# Substitutions in a nanobody against a Burkholderiales response regulatory domain-containing protein

The target was a response regulatory domain-containing protein from Burkholderiales: MVCIVDDDEAIRLATADLVSSLGWDAYAFASAEEFLASACVEQTTCLISDVLMPGLSGLDLHNRLIELGCAPPTILMTAVLSAVPPAEIQAKIKANSIMALLEKPVDAAILAQYLALISGGP

The starting nanobody, numbered sequentially along its chain, was: EVQLVESGGGVVQPGRSLRLSCAASGFTFSDEFMHWVRQAPGKGLEWIGNINENGTPIYNPSLKSLVTISRDDSTNTLYLQMNSLRAEDTAIYYCARLNFFGGFVPGPDDYWGKGTLVTVSS

Here is the predicted structure of the unmutated complex.
Amino acid sequence: MVCIVDDDEAIRLATADLVSSLGWDAYAFASAEEFLASACVEQTTCLISDVLMPGLSGLDLHNRLIELGCAPPTILMTAVLSAVPPAEIQAKIKANSIMALLEKPVDAAILAQYLALISGGP
Amino acid sequence: EVQLVESGGGVVQPGRSLRLSCAASGFTFSDEFMHWVRQAPGKGLEWIGNINENGTPIYNPSLKSLVTISRDDSTNTLYLQMNSLRAEDTAIYYCARLNFFGGFVPGPDDYWGKGTLVTVSS
């Protein structure tokens, strides 16, 4: 089960479609709070989350999951990867063991490689 | 020069436990998060988990109940404890220091050990 958290409906739906096309069950949420309240939290195989969202950010979400003892491998998405996040954000990413930080729109081949690492594929 | 040397592999009976070690040199081990990855015969790479500089691990959910990752920064050593081993756990086990930004794709900025073979056979 791959869970997607993004407040942008167009991006959320496109990401869920991409994940499904790669052979995974995709579940999408409009906010970190919606995801945290769901039955999906402990069943999540991989979390794909936007970094910047109203309410809890993707980093805040991941921190919350670590505190709960159920943090899955997590991929964060940003609109501008080439504008490397400020040193504070980089330190939080490293301290939270984020699997990847990817630029939107997410490249299908790159996402497939990460999901294959989790499934042990091909 | 970065060096990662895995040890502790070998032939083990199903149901037994095994602890692998990874000796690190050539970088400030205490500042880096580290990964365990395995490759079964004829399969792709499978990510087992990582551990951040504070000792907090994140695991592949499919392996979470079977493995424990730990680190000893005083000896620059990464550990993988595996329990209740099965024939499907037969693989080459690698420790790695991987580029966190821009994707989790093996490349020249990534450092991998040579691997240690674990064979689970009766």

All structures and effects on binding described here were predicted by computation, and none was measured experimentally.

## Step 1: tyrosine in place of Phe101

Tyrosine in place of Phe101, in the binder's CDR3, was predicted to be neutral. The phenylalanine had rested against target Gln90 and Leu101, whereas the tyrosine only grazed these residues, Ile93 and Tyr114. The added hydroxyl found no steady partner, and the starting design remained the parent.

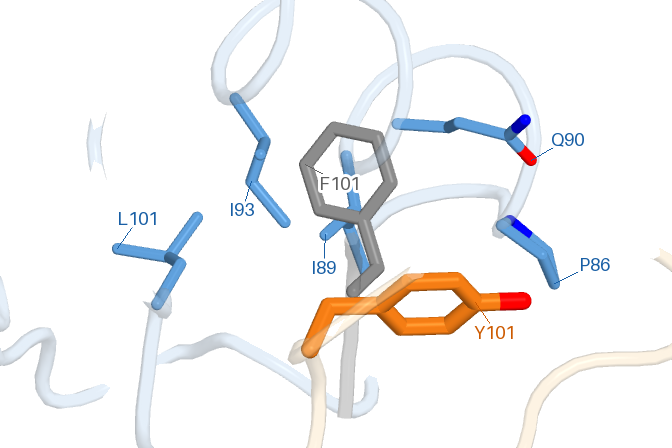
Tyrosine (orange) in place of Phe101 (gray), with target residues including Gln90, Ile93 and Leu101 in blue. Each close-up shows one of several predicted models, with close polar atoms joined by dashes; the text goes by what most predictions agree on, which may be fewer bonds.

## Step 2: tyrosine in place of Asn52, histidine in place of Ile58

With tyrosine in place of Asn52 and histidine in place of Ile58, both in CDR2, predicted affinity fell sharply. In the parent, Asn52 hydrogen-bonded to the backbone of target Ala95, and Ile58 lay against target Ala71 and Ser97. The variant could not be placed reliably and was discarded. The rings may have crowded this surface, although neither could be blamed individually.

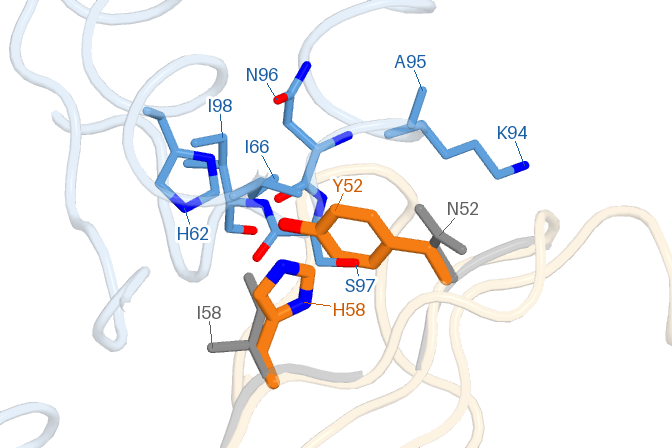
Tyrosine in place of Asn52 and histidine in place of Ile58, overlaid on the parent's pose near target His62, Ala95 and Ser97.

## Step 3: aspartate in place of Asn52

Aspartate in place of Asn52 left predicted affinity essentially unchanged and was not kept. Lacking the amide's donor group, aspartate lost the hydrogen bond to target Ala95 and leaned on Asn96 instead. New contacts may have compensated: binder Phe33 met target Ala95 and Asn96, and binder Trp47 met target Ile118.

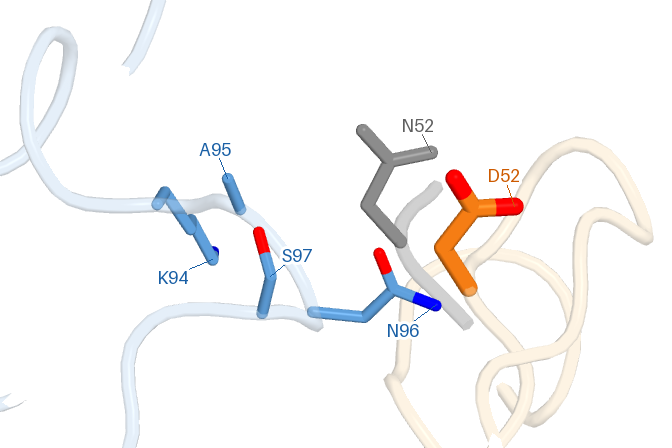
Aspartate in place of Asn52, beside target Ala95 and Asn96.

## Step 4: valine in place of Gly103

In CDR3, valine in place of Gly103 was predicted to be neutral. The glycine backbone had hydrogen-bonded to target Tyr114, while valine made no persistent contact. The contacts did not explain why this loss was tolerated, and the parent was retained.

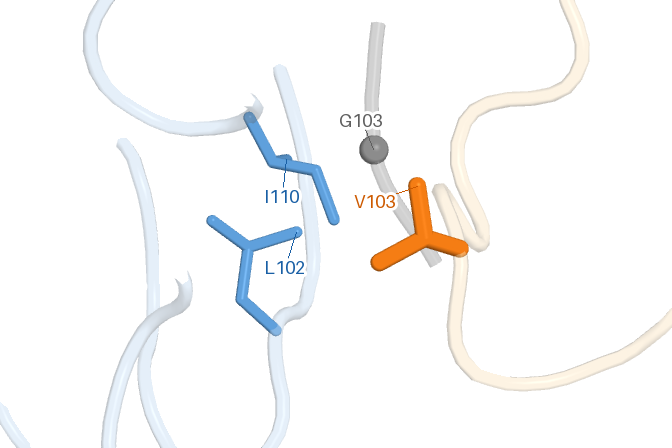
Valine in place of Gly103, with the parent overlaid on the new pose near target Leu102 and Ile110.

## Step 5: glutamine in place of Glu53

Predicted affinity held steady with glutamine in place of Glu53. This CDR2 residue had only brushed target Lys94 and Ala95, and glutamine brushed Lys94 alone. The negative charge apparently contributed little despite the nearby lysine, and the parent stayed as it was.

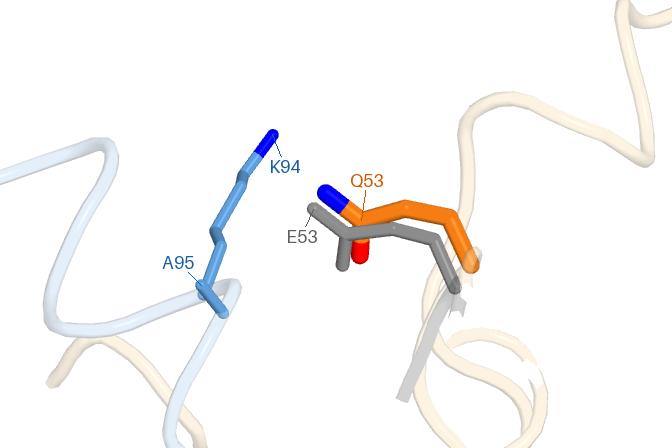
Glutamine in place of Glu53, near target Lys94 and Ala95.

## Step 6: isoleucine in place of Phe104

The modelled interface improved with isoleucine in place of Phe104, and this variant became the parent. The CDR3 phenylalanine had lain against Tyr114 and Leu117 on a target helix, with its backbone hydrogen-bonded to Tyr114. Isoleucine contacted target Gln113 instead.

Elsewhere, binder Asn50 gained a hydrogen bond to the backbone of target Ser97, binder Phe100 formed a main-chain hydrogen bond with the target strand at Leu101, and binder Val105 settled against target Tyr114. The smaller side chain may have let the loop reseat, so that the benefit arose through other residues.

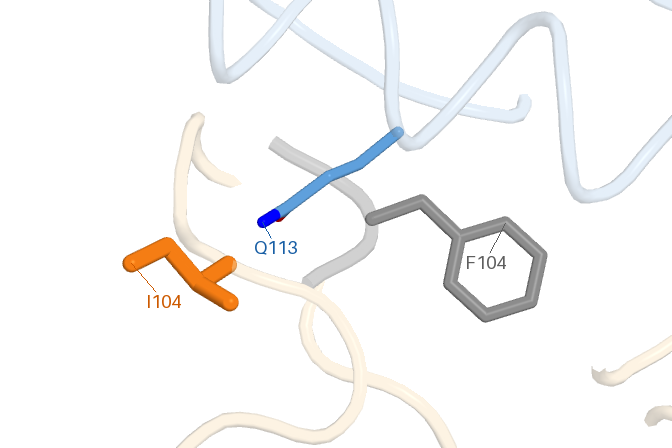
Isoleucine in place of Phe104, with the parent overlaid on the new pose beside target Gln113.

## Step 7: threonine in place of Val105

Threonine in place of Val105 was predicted to be deleterious and was rejected. Although similar in shape, threonine did not maintain valine's contact with target Tyr114, perhaps because a hydroxyl suited the aromatic ring less well than a methyl. Binder Ile104 took up packing and a backbone hydrogen bond with that tyrosine, while binder Phe33 lost contact with target Ser97.

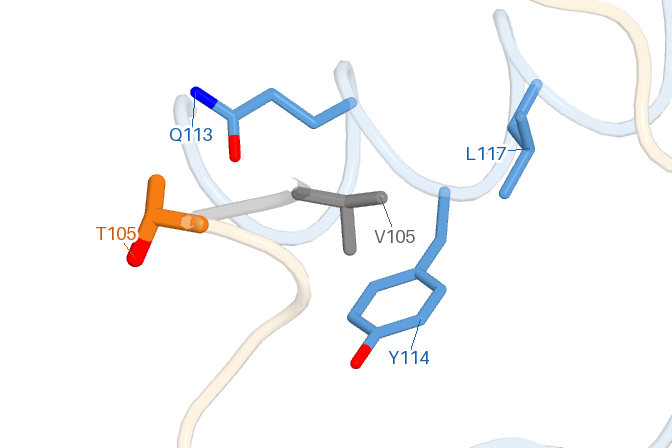
Threonine in place of Val105, near target Gln113, Tyr114 and Leu117.

## Step 8: valine in place of Ile58, histidine in place of Phe100

Combining valine in place of Ile58 with histidine in place of Phe100 made the modelled interface deteriorate severely, and neither was carried forward. In the parent, Ile58 contacted target Pro73 and Ser97, while Phe100 lay against target Ile93 and Lys94 and bonded to the Leu101 backbone. No dependable binding geometry emerged for the variant. A polar ring may have served poorly beside target Ile93, but this step did not separate the two substitutions.

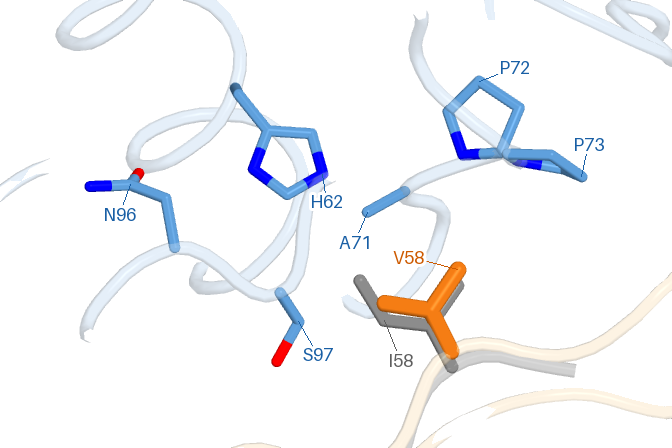
Valine in place of Ile58, with target Ala71, Pro73 and Ser97.

## Step 9: tryptophan in place of Ile51

Tryptophan in place of Ile51, in CDR2, was predicted to be neutral and was not adopted. Isoleucine had only skimmed target Ser97, and tryptophan made no lasting contact. The salt bridge from binder Glu32 to target Lys94 and the hydrogen bond from binder Asn52 to target Ala95 both disappeared, suggesting that neither was essential.

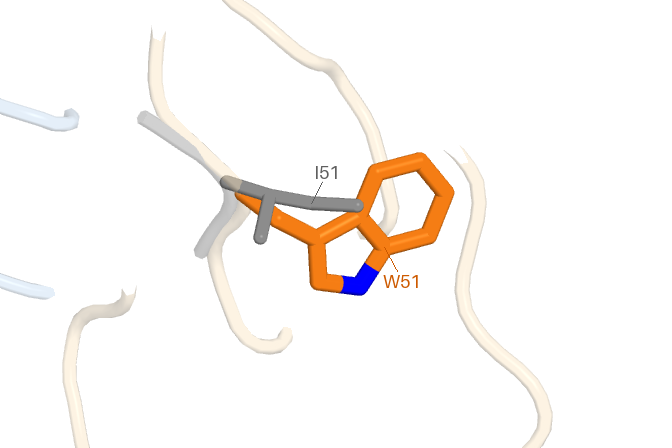
Tryptophan in place of Ile51, with no target residue close enough to draw.

## Step 10: leucine in place of Ile58

With leucine in place of Ile58, predicted affinity decreased greatly. Isoleucine had fitted against target Pro73 and Ser97, whereas the variant's position on the target was uncertain, and it was dropped. Because the two side chains are isomers, the result pointed to shape, possibly a need for branching at the beta carbon.

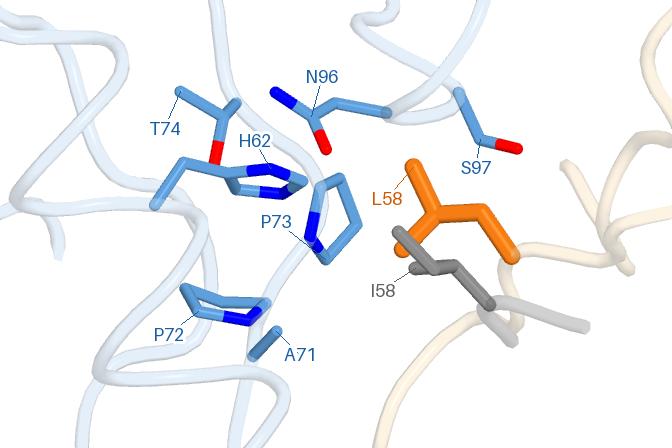
Leucine in place of Ile58, near target Ala71, Pro73 and Ser97.

## Step 11: serine in place of Asn50

Serine in place of Asn50, also in CDR2, was predicted to be strongly deleterious, so the parent stood. Asparagine had hydrogen-bonded to the backbone of target Ser97, and the variant yielded no trustworthy complex. Serine may have been too short to reach the target or fill the intervening space.

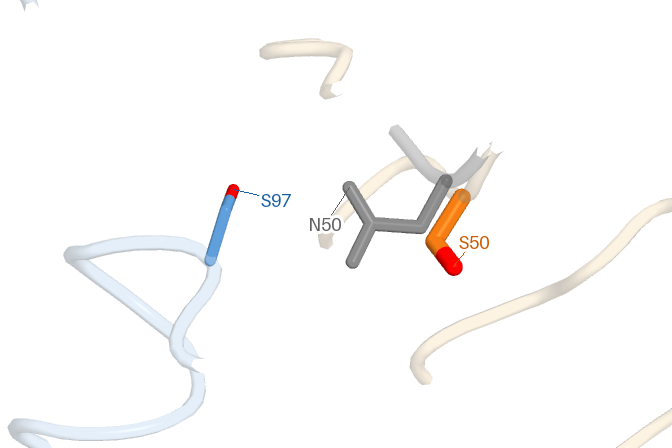
Serine in place of Asn50, with target Ser97.

## Step 12: tyrosine in place of Asn99

Predicted affinity fell with tyrosine in place of Asn99, and this CDR3 substitution was set aside. Both residues made only marginal contact, asparagine with target Tyr114 and tyrosine with target Lys94. However, binder Asn50 and Phe100 lost their hydrogen bonds to the target backbone, and binder Phe101 left target Pro85. The bulky ring probably disturbed the seating of its neighbours.

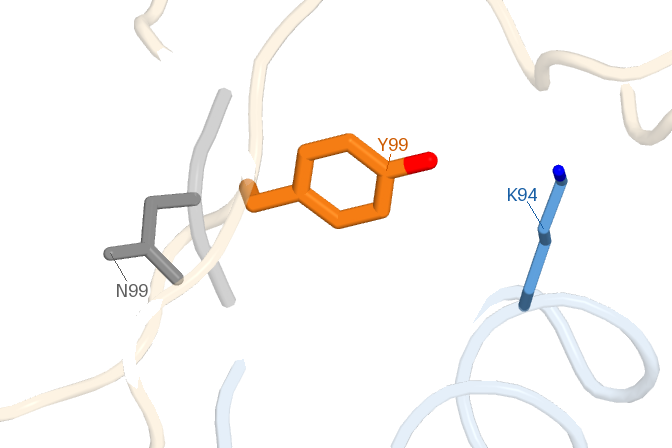
Tyrosine in place of Asn99, near target Lys94.

## Step 13: leucine in place of Phe33, valine in place of Ile58

Together, leucine in place of Phe33 and valine in place of Ile58 were predicted to be beneficial, and both entered the parent. In CDR1, Leu33 preserved the contacts with target Lys94 and Ser97 using a smaller side chain. Val58 retained beta branching and the contact with target Ser97, while exchanging Pro73 for Ala71. Neither could be credited alone, but the tolerance of valine here made histidine the likelier cause of the loss in step 8.

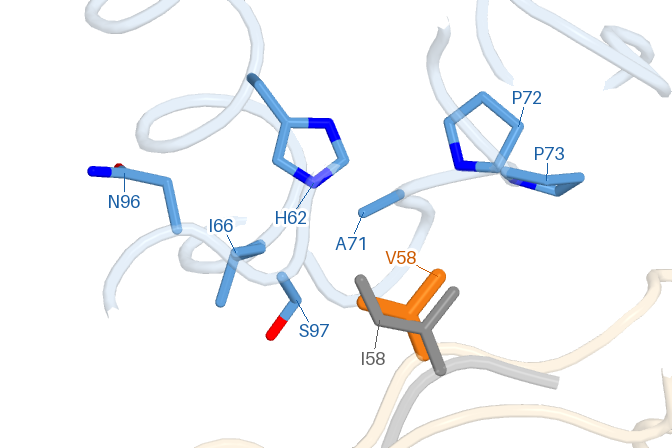
Valine in place of Ile58, among target Ala71, Pro72, Pro73 and Ser97.

## Step 14: tyrosine in place of Phe101

When tyrosine in place of Phe101 was tried on this parent, predicted affinity rose, and the substitution was kept. Phenylalanine had contacted target Pro85 and Gln90, whereas tyrosine retained only Pro85, so the contacts did not explain the gain. The same substitution had been neutral in step 1, when the parent's ring lay against target Gln90 and Leu101, suggesting that its value depended on the loop's position.

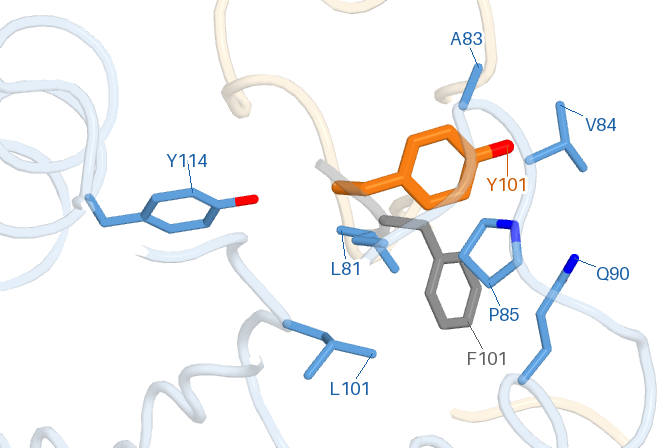
Tyrosine in place of Phe101, near target Ala83, Val84, Pro85 and Gln90.

## Step 15: leucine in place of Asn50

Predicted affinity increased with leucine in place of Asn50, which was retained. The hydrogen bond to the backbone of target Ser97 gave way to packing against Ser97 and Met99. Binder Asn52 also gained packing and a hydrogen bond with target Ser97, and binder Glu53 came against target Lys94. Taken with the serine result, this suggested that filling the space mattered more than polarity at position 50.

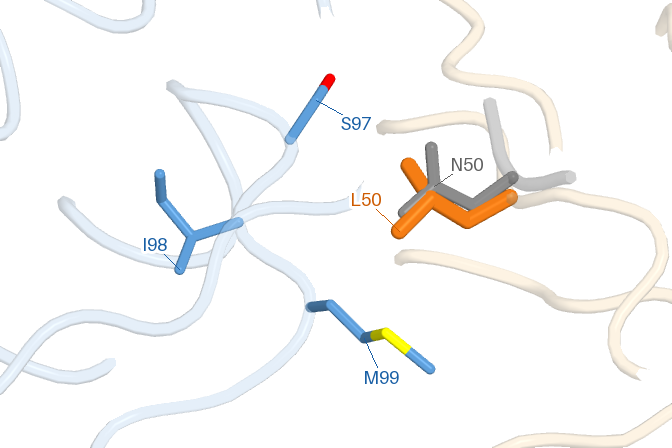
Leucine in place of Asn50, beside target Ser97, Ile98 and Met99.

## What the predictions favored

The best design carried Leu33, Leu50, Val58, Tyr101 and Ile104, and its confidently modelled interface was greatly improved over the start.

Its sequence was: EVQLVESGGGVVQPGRSLRLSCAASGFTFSDELMHWVRQAPGKGLEWIGLINENGTPVYNPSLKSLVTISRDDSTNTLYLQMNSLRAEDTAIYYCARLNFYGGIVPGPDDYWGKGTLVTVSS

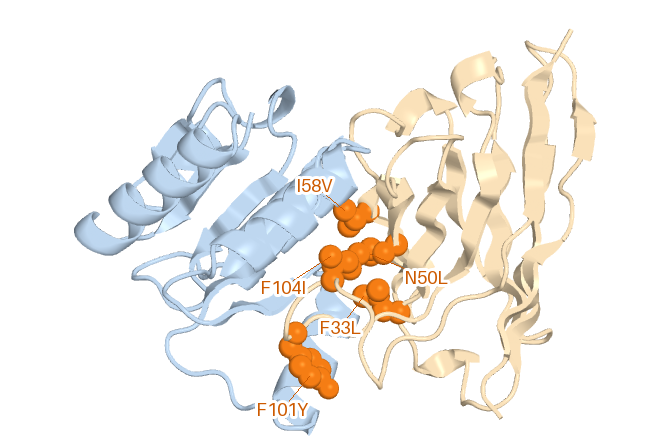
The final complex, with the target pale blue, the binder pale orange and side chains differing from the start as orange spheres.

The predictions favored a largely hydrophobic binding face supported by hydrogen bonds to the target backbone. In the binder's framework, Trp47 lay against target Pro73, Met99 and Leu117, while binder Asn60 and Lys64 bonded to the backbone of target Ile118 and Gly69, respectively. These positions were never varied.

Around target Ser97 and Met99, the preferred binder had a medium-sized nonpolar residue at position 50, with leucine also accommodated at 33. A beta-branched residue at 58 suited the target loop from Ala71 to Pro73. In CDR3, the favored arrangement placed Phe100 against target Ile93 with a main-chain bond to Leu101, Tyr101 along target Ala83 to Pro85, and aliphatic Ile104 against target Gln113, Tyr114 and Leu117.

The predictions argued against serine at binder position 50, leucine at 58, tyrosine at 99 and threonine at 105. Tyrosine at 52 combined with histidine at 58 was also disfavored, as, less certainly, was histidine at 100.